Mutating a nanobody against a Bacillota HNH motif protein

A lysine sits on a helix of the target, between a glutamine and a tyrosine, offering a partner both a positive charge and a long hydrocarbon stem. Nearby are strands and loops that mix hydrophobic and acidic residues. The target is an HNH endonuclease signature motif containing protein from Bacillota, possibly just one domain of it.

Target sequence: MLFYDGHKIYMNGDYPAIFLDGENYHVHRLEWQKYNGEIPEGYVIHHKDENKLNWSIENLELLTRGEHIKRHKDVVKRPGVKVIARKGKHKVIFNSIKEAAKFCETHTSCIQKIFKNKQRTANGWFFERG

Starting nanobody: QVQLQESGGGLVQAGGSLRLSCAASGYTFSTYVNGWYRQAPGKEREFVAAIYPGGGTDYADSVKGRFTISRDNAKNTVYLQMNSLKPEDTAVYYCAARRLFRRRFAYWGQGTQVTVSS

Backbone model:
Amino acid sequence: MLFYDGHKIYMNGDYPAIFLDGENYHVHRLEWQKYNGEIPEGYVIHHKDENKLNWSIENLELLTRGEHIKRHKDVVKRPGVKVIARKGKHKVIFNSIKEAAKFCETHTSCIQKIFKNKQRTANGWFFERG
Amino acid sequence: QVQLQESGGGLVQAGGSLRLSCAASGYTFSTYVNGWYRQAPGKEREFVAAIYPGGGTDYADSVKGRFTISRDNAKNTVYLQMNSLKPEDTAVYYCAARRLFRRRFAYWGQGTQVTVSS
């Protein structure tokens, strides 16, 4: 059983919270306020590592709601990786594994297996990181 | 029996400085948000500054850069260093305390007068 400042932690949706006087208080917001003060209207507190159970202050940052939505999309979508695909004489360079898989008519999981030396080719193509 | 006791108010010329102190007792000082409010004659009480348990601070725009809130947990004392004072800073200054998860300050001192002459 986890506690925050002597109060039992419950999950409120995906976020750890304490429940006091009929209200939920998200632990990461309280922790941020301890070190930084009031959270301005229109802002939220973001977990840098995407782990909502990690409310350590160094893992928290203040973002506008718009920046928070963008940050979540960026974290869920891994950064693009340049991918070199070869078939016979042909060499094609893609800006992402997803684009390479679409063009070469294979799956991203197959390309990742090739990067890990668990598979030699996918649909007749060789792949390597650029 | 939470008690807050301000001191350090007085009369000062514009451009001068004062340091207010607030001695606290009757609660676990280090876990509270401590703040300063002020009230000029004929006006509503207004926020001046707050200090949070982890060291975070908030200031009213009118005092940013001139006032510094601090605290000494060993002495259970909150300070407000007021520099570059203006006649507009003339008011009764109140020390206040609240728990971190409460929005309203529950505990208040009696106030100390600060008068800034031009």

Numbering runs sequentially along each chain, with no antibody scheme. All structures and outcomes here are computed, and none comes from an assay. Every mutation is made in the nanobody, on the best design so far. At the outset that is the starting sequence, which the model cannot place on the target with confidence.

When it comes to glycine 54 to arginine with aspartate 58 to threonine, both in CDR2, predicted binding gets better. A defined complex emerges. Arg54 lies against the target's Lys34 and Tyr35 and forms a main-chain hydrogen bond with Lys34. Thr58 rests on the target's Glu38 and hydrogen bonds to its backbone. Removing a negative charge beside that glutamate may help, though the two mutations cannot be credited separately. Both are carried forward.

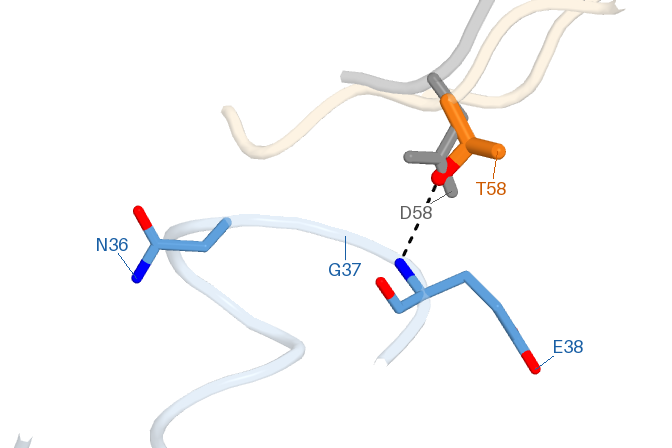
Aspartate 58 to threonine near the target's Asn36, Gly37 and Glu38, with the old side chain gray, the new one orange and target residues blue. Dashes in these pictures mark polar contacts in a single prediction; a bond that most other predictions lack is treated as absent in the text.

With threonine 57 to asparagine in CDR2 and phenylalanine 101 to leucine in CDR3, the binder's hold is predicted to loosen. Thr57 only grazes the target's Asn36 and Gly37, whereas Phe101 sits against its His7 and Leu20 and makes a backbone hydrogen bond to Tyr25. Losing the ring could be the cost, but the variant has no reliable placement to inspect. Neither mutation is kept.

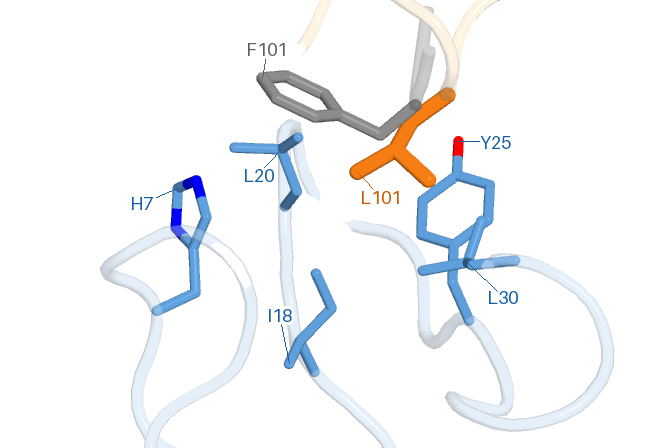
Phenylalanine 101 to leucine, with the target's His7, Ile18, Leu20, Tyr25 and Leu30.

The modelled interaction suffers badly with proline 53 to valine and arginine 98 to asparagine. Pro53 in CDR2 leans on the target's Lys34, and Arg98 in CDR3 just reaches Glu38. The pair gives up a rigid loop residue and a positive charge near an acid, and either loss might explain why the complex becomes uncertain. Both are discarded.

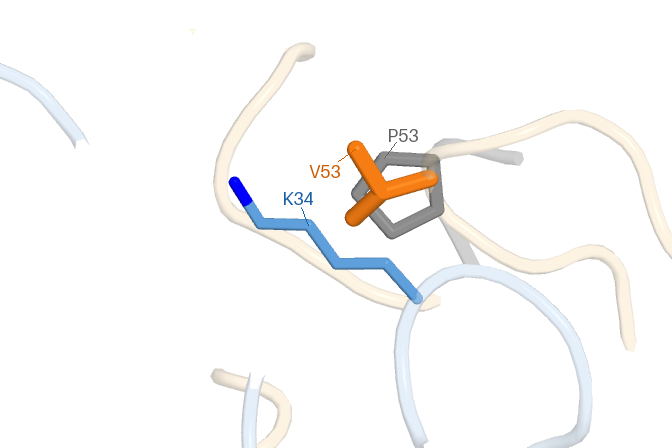
Proline 53 to valine beside the target's Lys34.

There is reason to expect that tyrosine 52 to histidine makes binding much weaker. Tyr52 in CDR2 covers the target's Gln33, Lys34 and Gly37 and hydrogen bonds to Glu38. Histidine's smaller, more polar ring probably cannot span that surface, and the model no longer settles on an arrangement. Tyrosine stays.

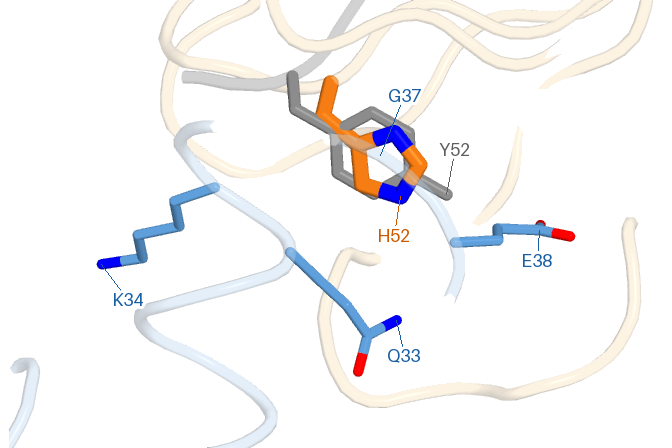
Tyrosine 52 to histidine, with the target's Gln33, Lys34, Gly37 and Glu38.

The calculations indicate that glycine 56 to threonine disfavors complex formation. Gly56 in CDR2 hydrogen bonds through its main chain to the backbones of the target's Lys34 and Tyr35. So close an approach may leave no room for a side chain, or may require backbone angles that suit glycine. The variant cannot be docked reliably and is set aside.

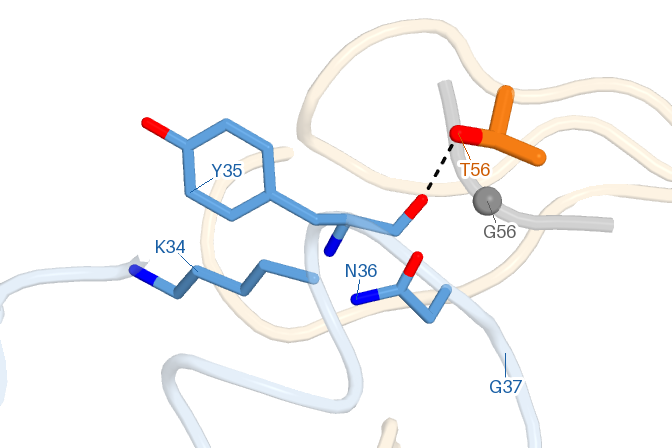
Glycine 56 to threonine next to the target's Lys34, Tyr35, Asn36 and Gly37.

For arginine 54 to glycine together with phenylalanine 101 to proline, predicted binding gets worse. The side chain that lay on the target's Lys34 and Tyr35 is gone, as is the ring against His7 and Leu20. No trustworthy complex remains to show which loss matters, and the best design so far is unchanged.

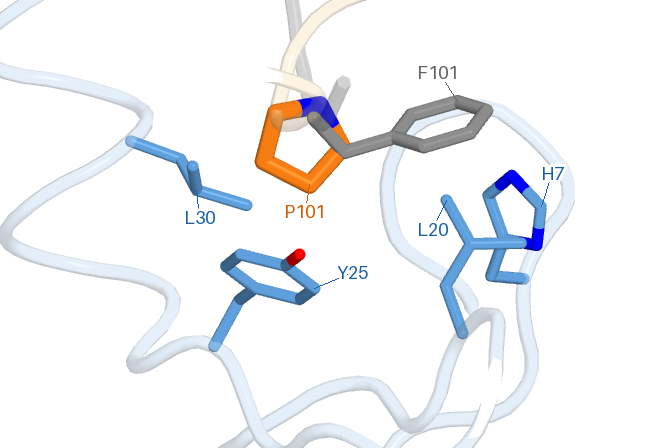
Phenylalanine 101 to proline, with the target's His7, Leu20, Tyr25 and Leu30.

Provided proline 53 to serine and glycine 56 to glutamate are present, the binder's hold is expected to loosen sharply. Both positions meet the target's Lys34, with Gly56 also bonding to Tyr35. Glutamate might seem a natural partner for lysine, yet the model finds no convincing fit. The shape of this loop may matter more than an added charge, and both mutations are dropped.

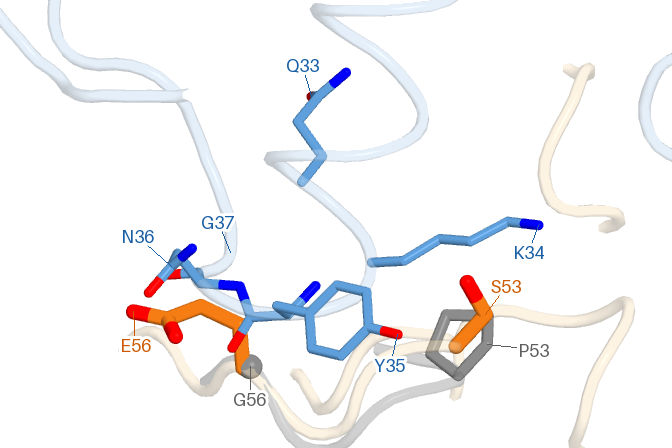
Glycine 56 to glutamate and proline 53 to serine, laid onto the earlier design's pose, with the target's Gln33 through Gly37.

The computed interaction benefits from arginine 54 to lysine with leucine 100 to methionine. Lys54 keeps arginine's backbone bond to the target's Lys34 and its contact with Lys34 and Tyr35. Met100 in CDR3 touches Leu30 and Lys34, just as leucine did. Unchanged partners do not explain the gain, although flexible methionine may settle more snugly on these hydrocarbon surfaces. This becomes the best design so far.

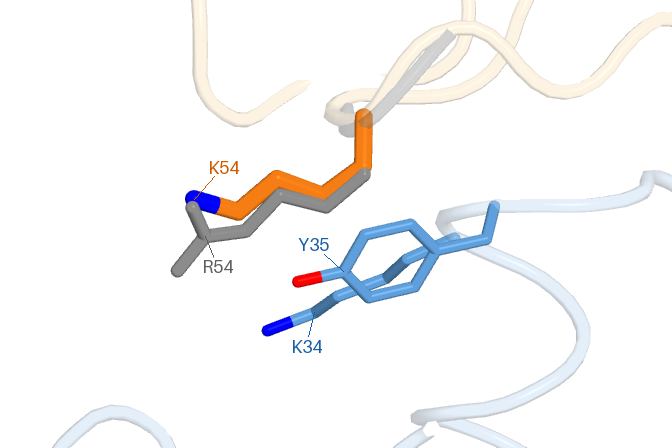
Arginine 54 to lysine beside the target's Lys34 and Tyr35.

Lysine 54 to isoleucine can be expected to make binding much weaker. Lysine's long chain lies along the target's Lys34 and Tyr35, while with isoleucine the whole placement becomes doubtful. Contacts alone do not account for so large a drop, but added hydrophobicity is evidently not enough here. Lys54 is retained.

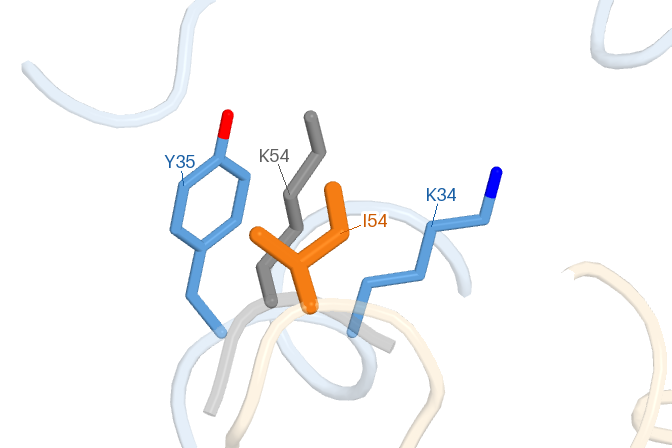
Lysine 54 to isoleucine, with the target's Lys34 and Tyr35.

The calculations suggest that methionine 100 to leucine with phenylalanine 101 to proline is roughly neutral toward complex formation. Leu100 still meets the target's Lys34 but loses Leu30. Pro101 gives up phenylalanine's contact with His7 and its backbone bond to Tyr25, yet nestles among Ile18, Leu20, Tyr25 and Leu30. A gain and a loss may be cancelling. The best design so far keeps Met100 and Phe101.

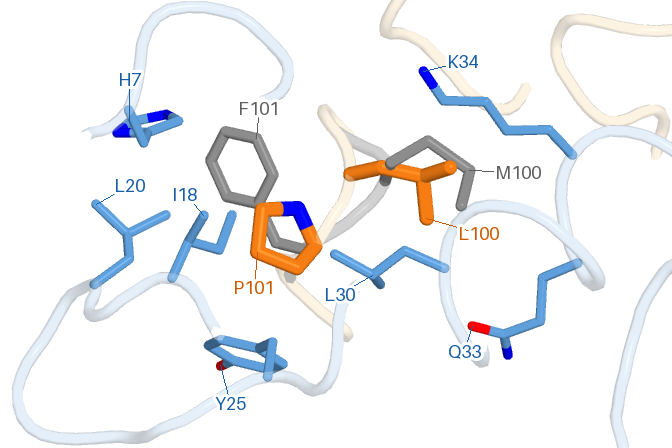
Phenylalanine 101 to proline and methionine 100 to leucine, with the target's His7, Ile18, Leu20, Tyr25, Leu30, Gln33 and Lys34.

When it comes to lysine 54 to valine with phenylalanine 101 to proline, predicted binding gets better. Val54 preserves the backbone bond and the contacts with the target's Lys34 and Tyr35, so branching alone is unlikely to explain isoleucine's result. Pro101 again occupies the patch of Ile18, Leu20, Tyr25 and Leu30, and the binder's Arg102 now lies against Leu20. Proline may stiffen CDR3 in a shape that suits this hydrophobic surface. Both mutations are carried forward.

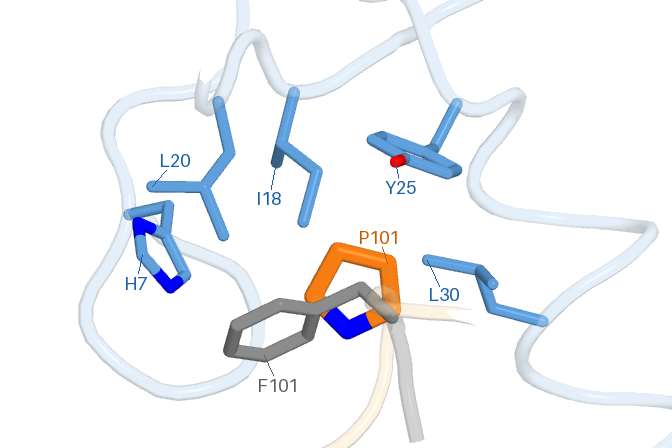
Phenylalanine 101 to proline among the target's His7, Ile18, Leu20, Tyr25 and Leu30.

With glycine 56 to alanine and arginine 103 to threonine, the binder's predicted hold loosens greatly. Alanine adds a methyl group where Gly56 meets the backbone of the target's Lys34 and Tyr35. Threonine removes the CDR3 arginine that forms a salt bridge with Glu23 and rests on Tyr25. Either could be why the complex is no longer well defined, and neither is kept.

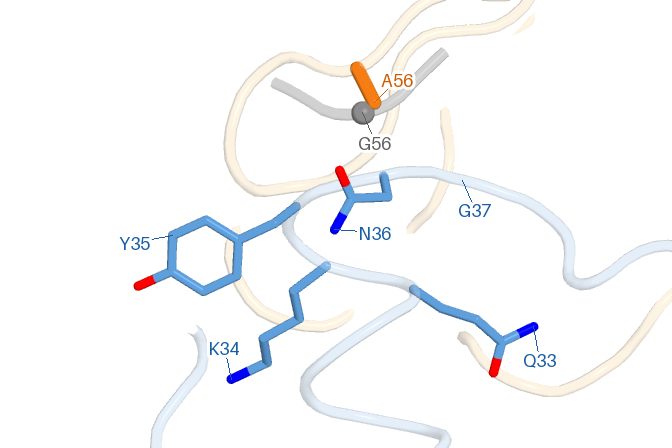
Glycine 56 to alanine, with the target's Gln33, Lys34, Tyr35, Asn36 and Gly37.

The modelled interaction suffers heavily with tyrosine 52 to threonine and methionine 100 to glutamine. Tyr52 lies over the target's Gln33, Lys34 and Gly37, and Met100 over Leu30 and Lys34. A smaller residue and a more polar one probably strip nonpolar cover from around that lysine. The model cannot position the variant confidently, and it is set aside.

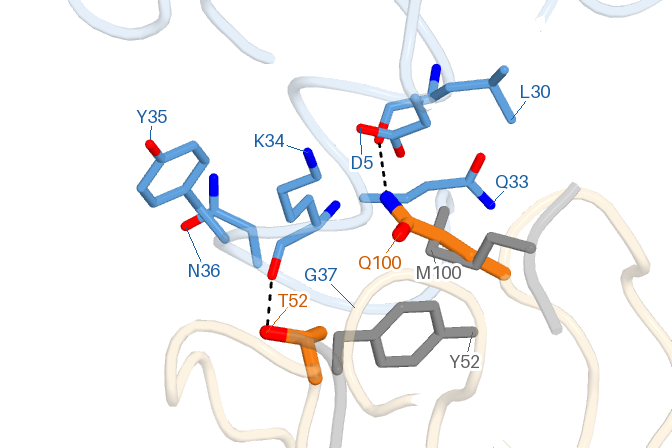
Methionine 100 to glutamine and tyrosine 52 to threonine, with the target's Asp5, Leu30 and Gln33 through Gly37.

There is reason to expect that arginine 99 to leucine with arginine 102 to leucine, both in CDR3, makes binding much weaker. This time the complex stays defined. Position 99 swaps a glancing contact with the target's Asp5 for one with Leu20, and the binder's Met100 gains Gln33. Leu102 still touches Leu20 and Asp21 but cannot make arginine's salt bridge with Asp21. Lost charge pairing is the likely cost, so both arginines stay.

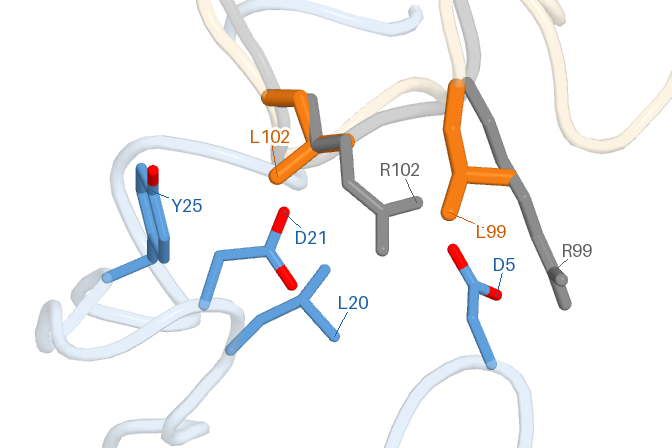
Arginine 102 to leucine and arginine 99 to leucine, with the target's Asp5, Leu20, Asp21 and Tyr25.

The calculations indicate that arginine 102 to glutamine with arginine 103 to glutamate strongly disfavors complex formation. These arginines pair with the target's Asp21 and Glu23, respectively. Glutamine removes one positive charge and glutamate reverses the other, which probably brings repulsion. No dependable arrangement is found, and the pair is discarded.

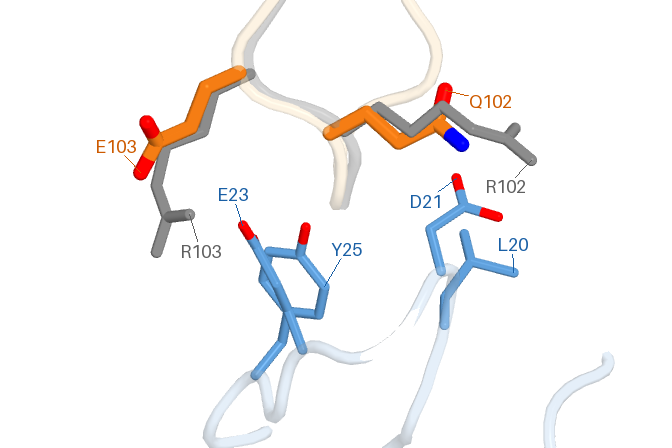
Arginine 102 to glutamine and arginine 103 to glutamate, laid onto the earlier design's pose, with the target's Leu20, Asp21, Glu23 and Tyr25.

For valine 54 to lysine, predicted binding gets better. Both residues bond to the backbone of the target's Lys34 and touch Lys34 and Tyr35, so the contacts leave the difference unexplained. The mutation is kept, and it clarifies earlier results. With lysine preferred to valine, the gain from valine plus proline points to Pro101. This design also differs only at position 100 from the roughly neutral Leu100 and Pro101 variant, which suggests that methionine is the better fit.

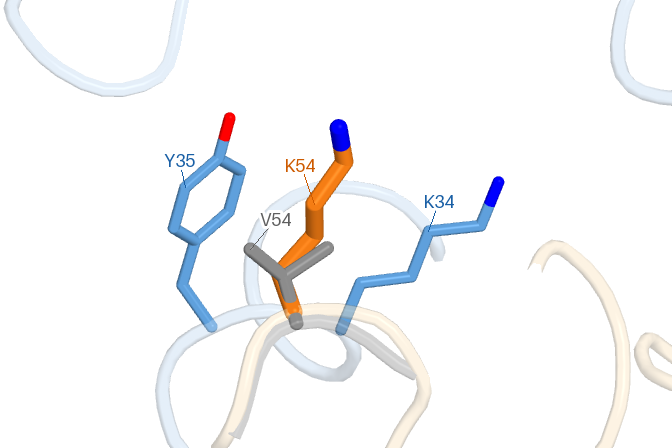
Valine 54 to lysine beside the target's Lys34 and Tyr35.

That design is the best overall, carrying glycine 54 to lysine, aspartate 58 to threonine, leucine 100 to methionine and phenylalanine 101 to proline. It is predicted to bind far better than the starting nanobody, though confidence in its interface is only moderate.

Final nanobody: QVQLQESGGGLVQAGGSLRLSCAASGYTFSTYVNGWYRQAPGKEREFVAAIYPKGGTTYADSVKGRFTISRDNAKNTVYLQMNSLKPEDTAVYYCAARRMPRRRFAYWGQGTQVTVSS

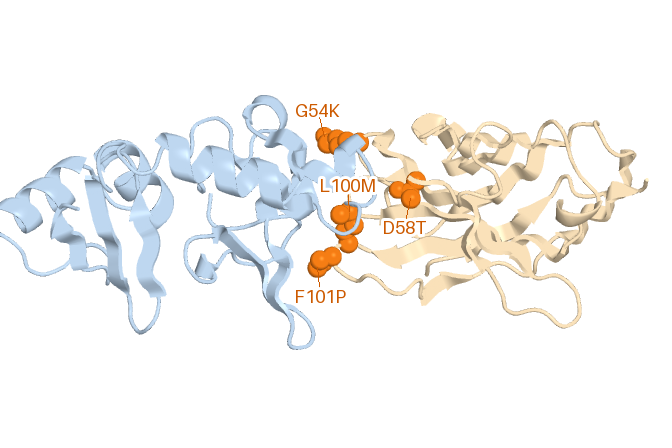
The whole final complex, with the target pale blue, the binder pale orange and side chains that differ from the start as orange spheres.

The predictions favor a binder that surrounds the target's Lys34. In CDR2, that means a large aromatic ring at 52, proline at 53, lysine at 54, and glycines at 55 and 56 that bond backbone to backbone with the helix. Neutral Thr58 meets the target's Glu38. In CDR3, they favor flexible, nonpolar Met100 against the target's Leu30 and Lys34, compact Pro101 on its Ile18, Leu20, Tyr25 and Leu30, and arginines at 102 and 103 to pair with its Asp21 and Glu23. They argue against shrinking Tyr52, placing isoleucine at 54 or adding a side chain at 56. On evidence from paired mutations only, they also discourage replacing Pro53, making position 100 polar or removing the positive charges of CDR3.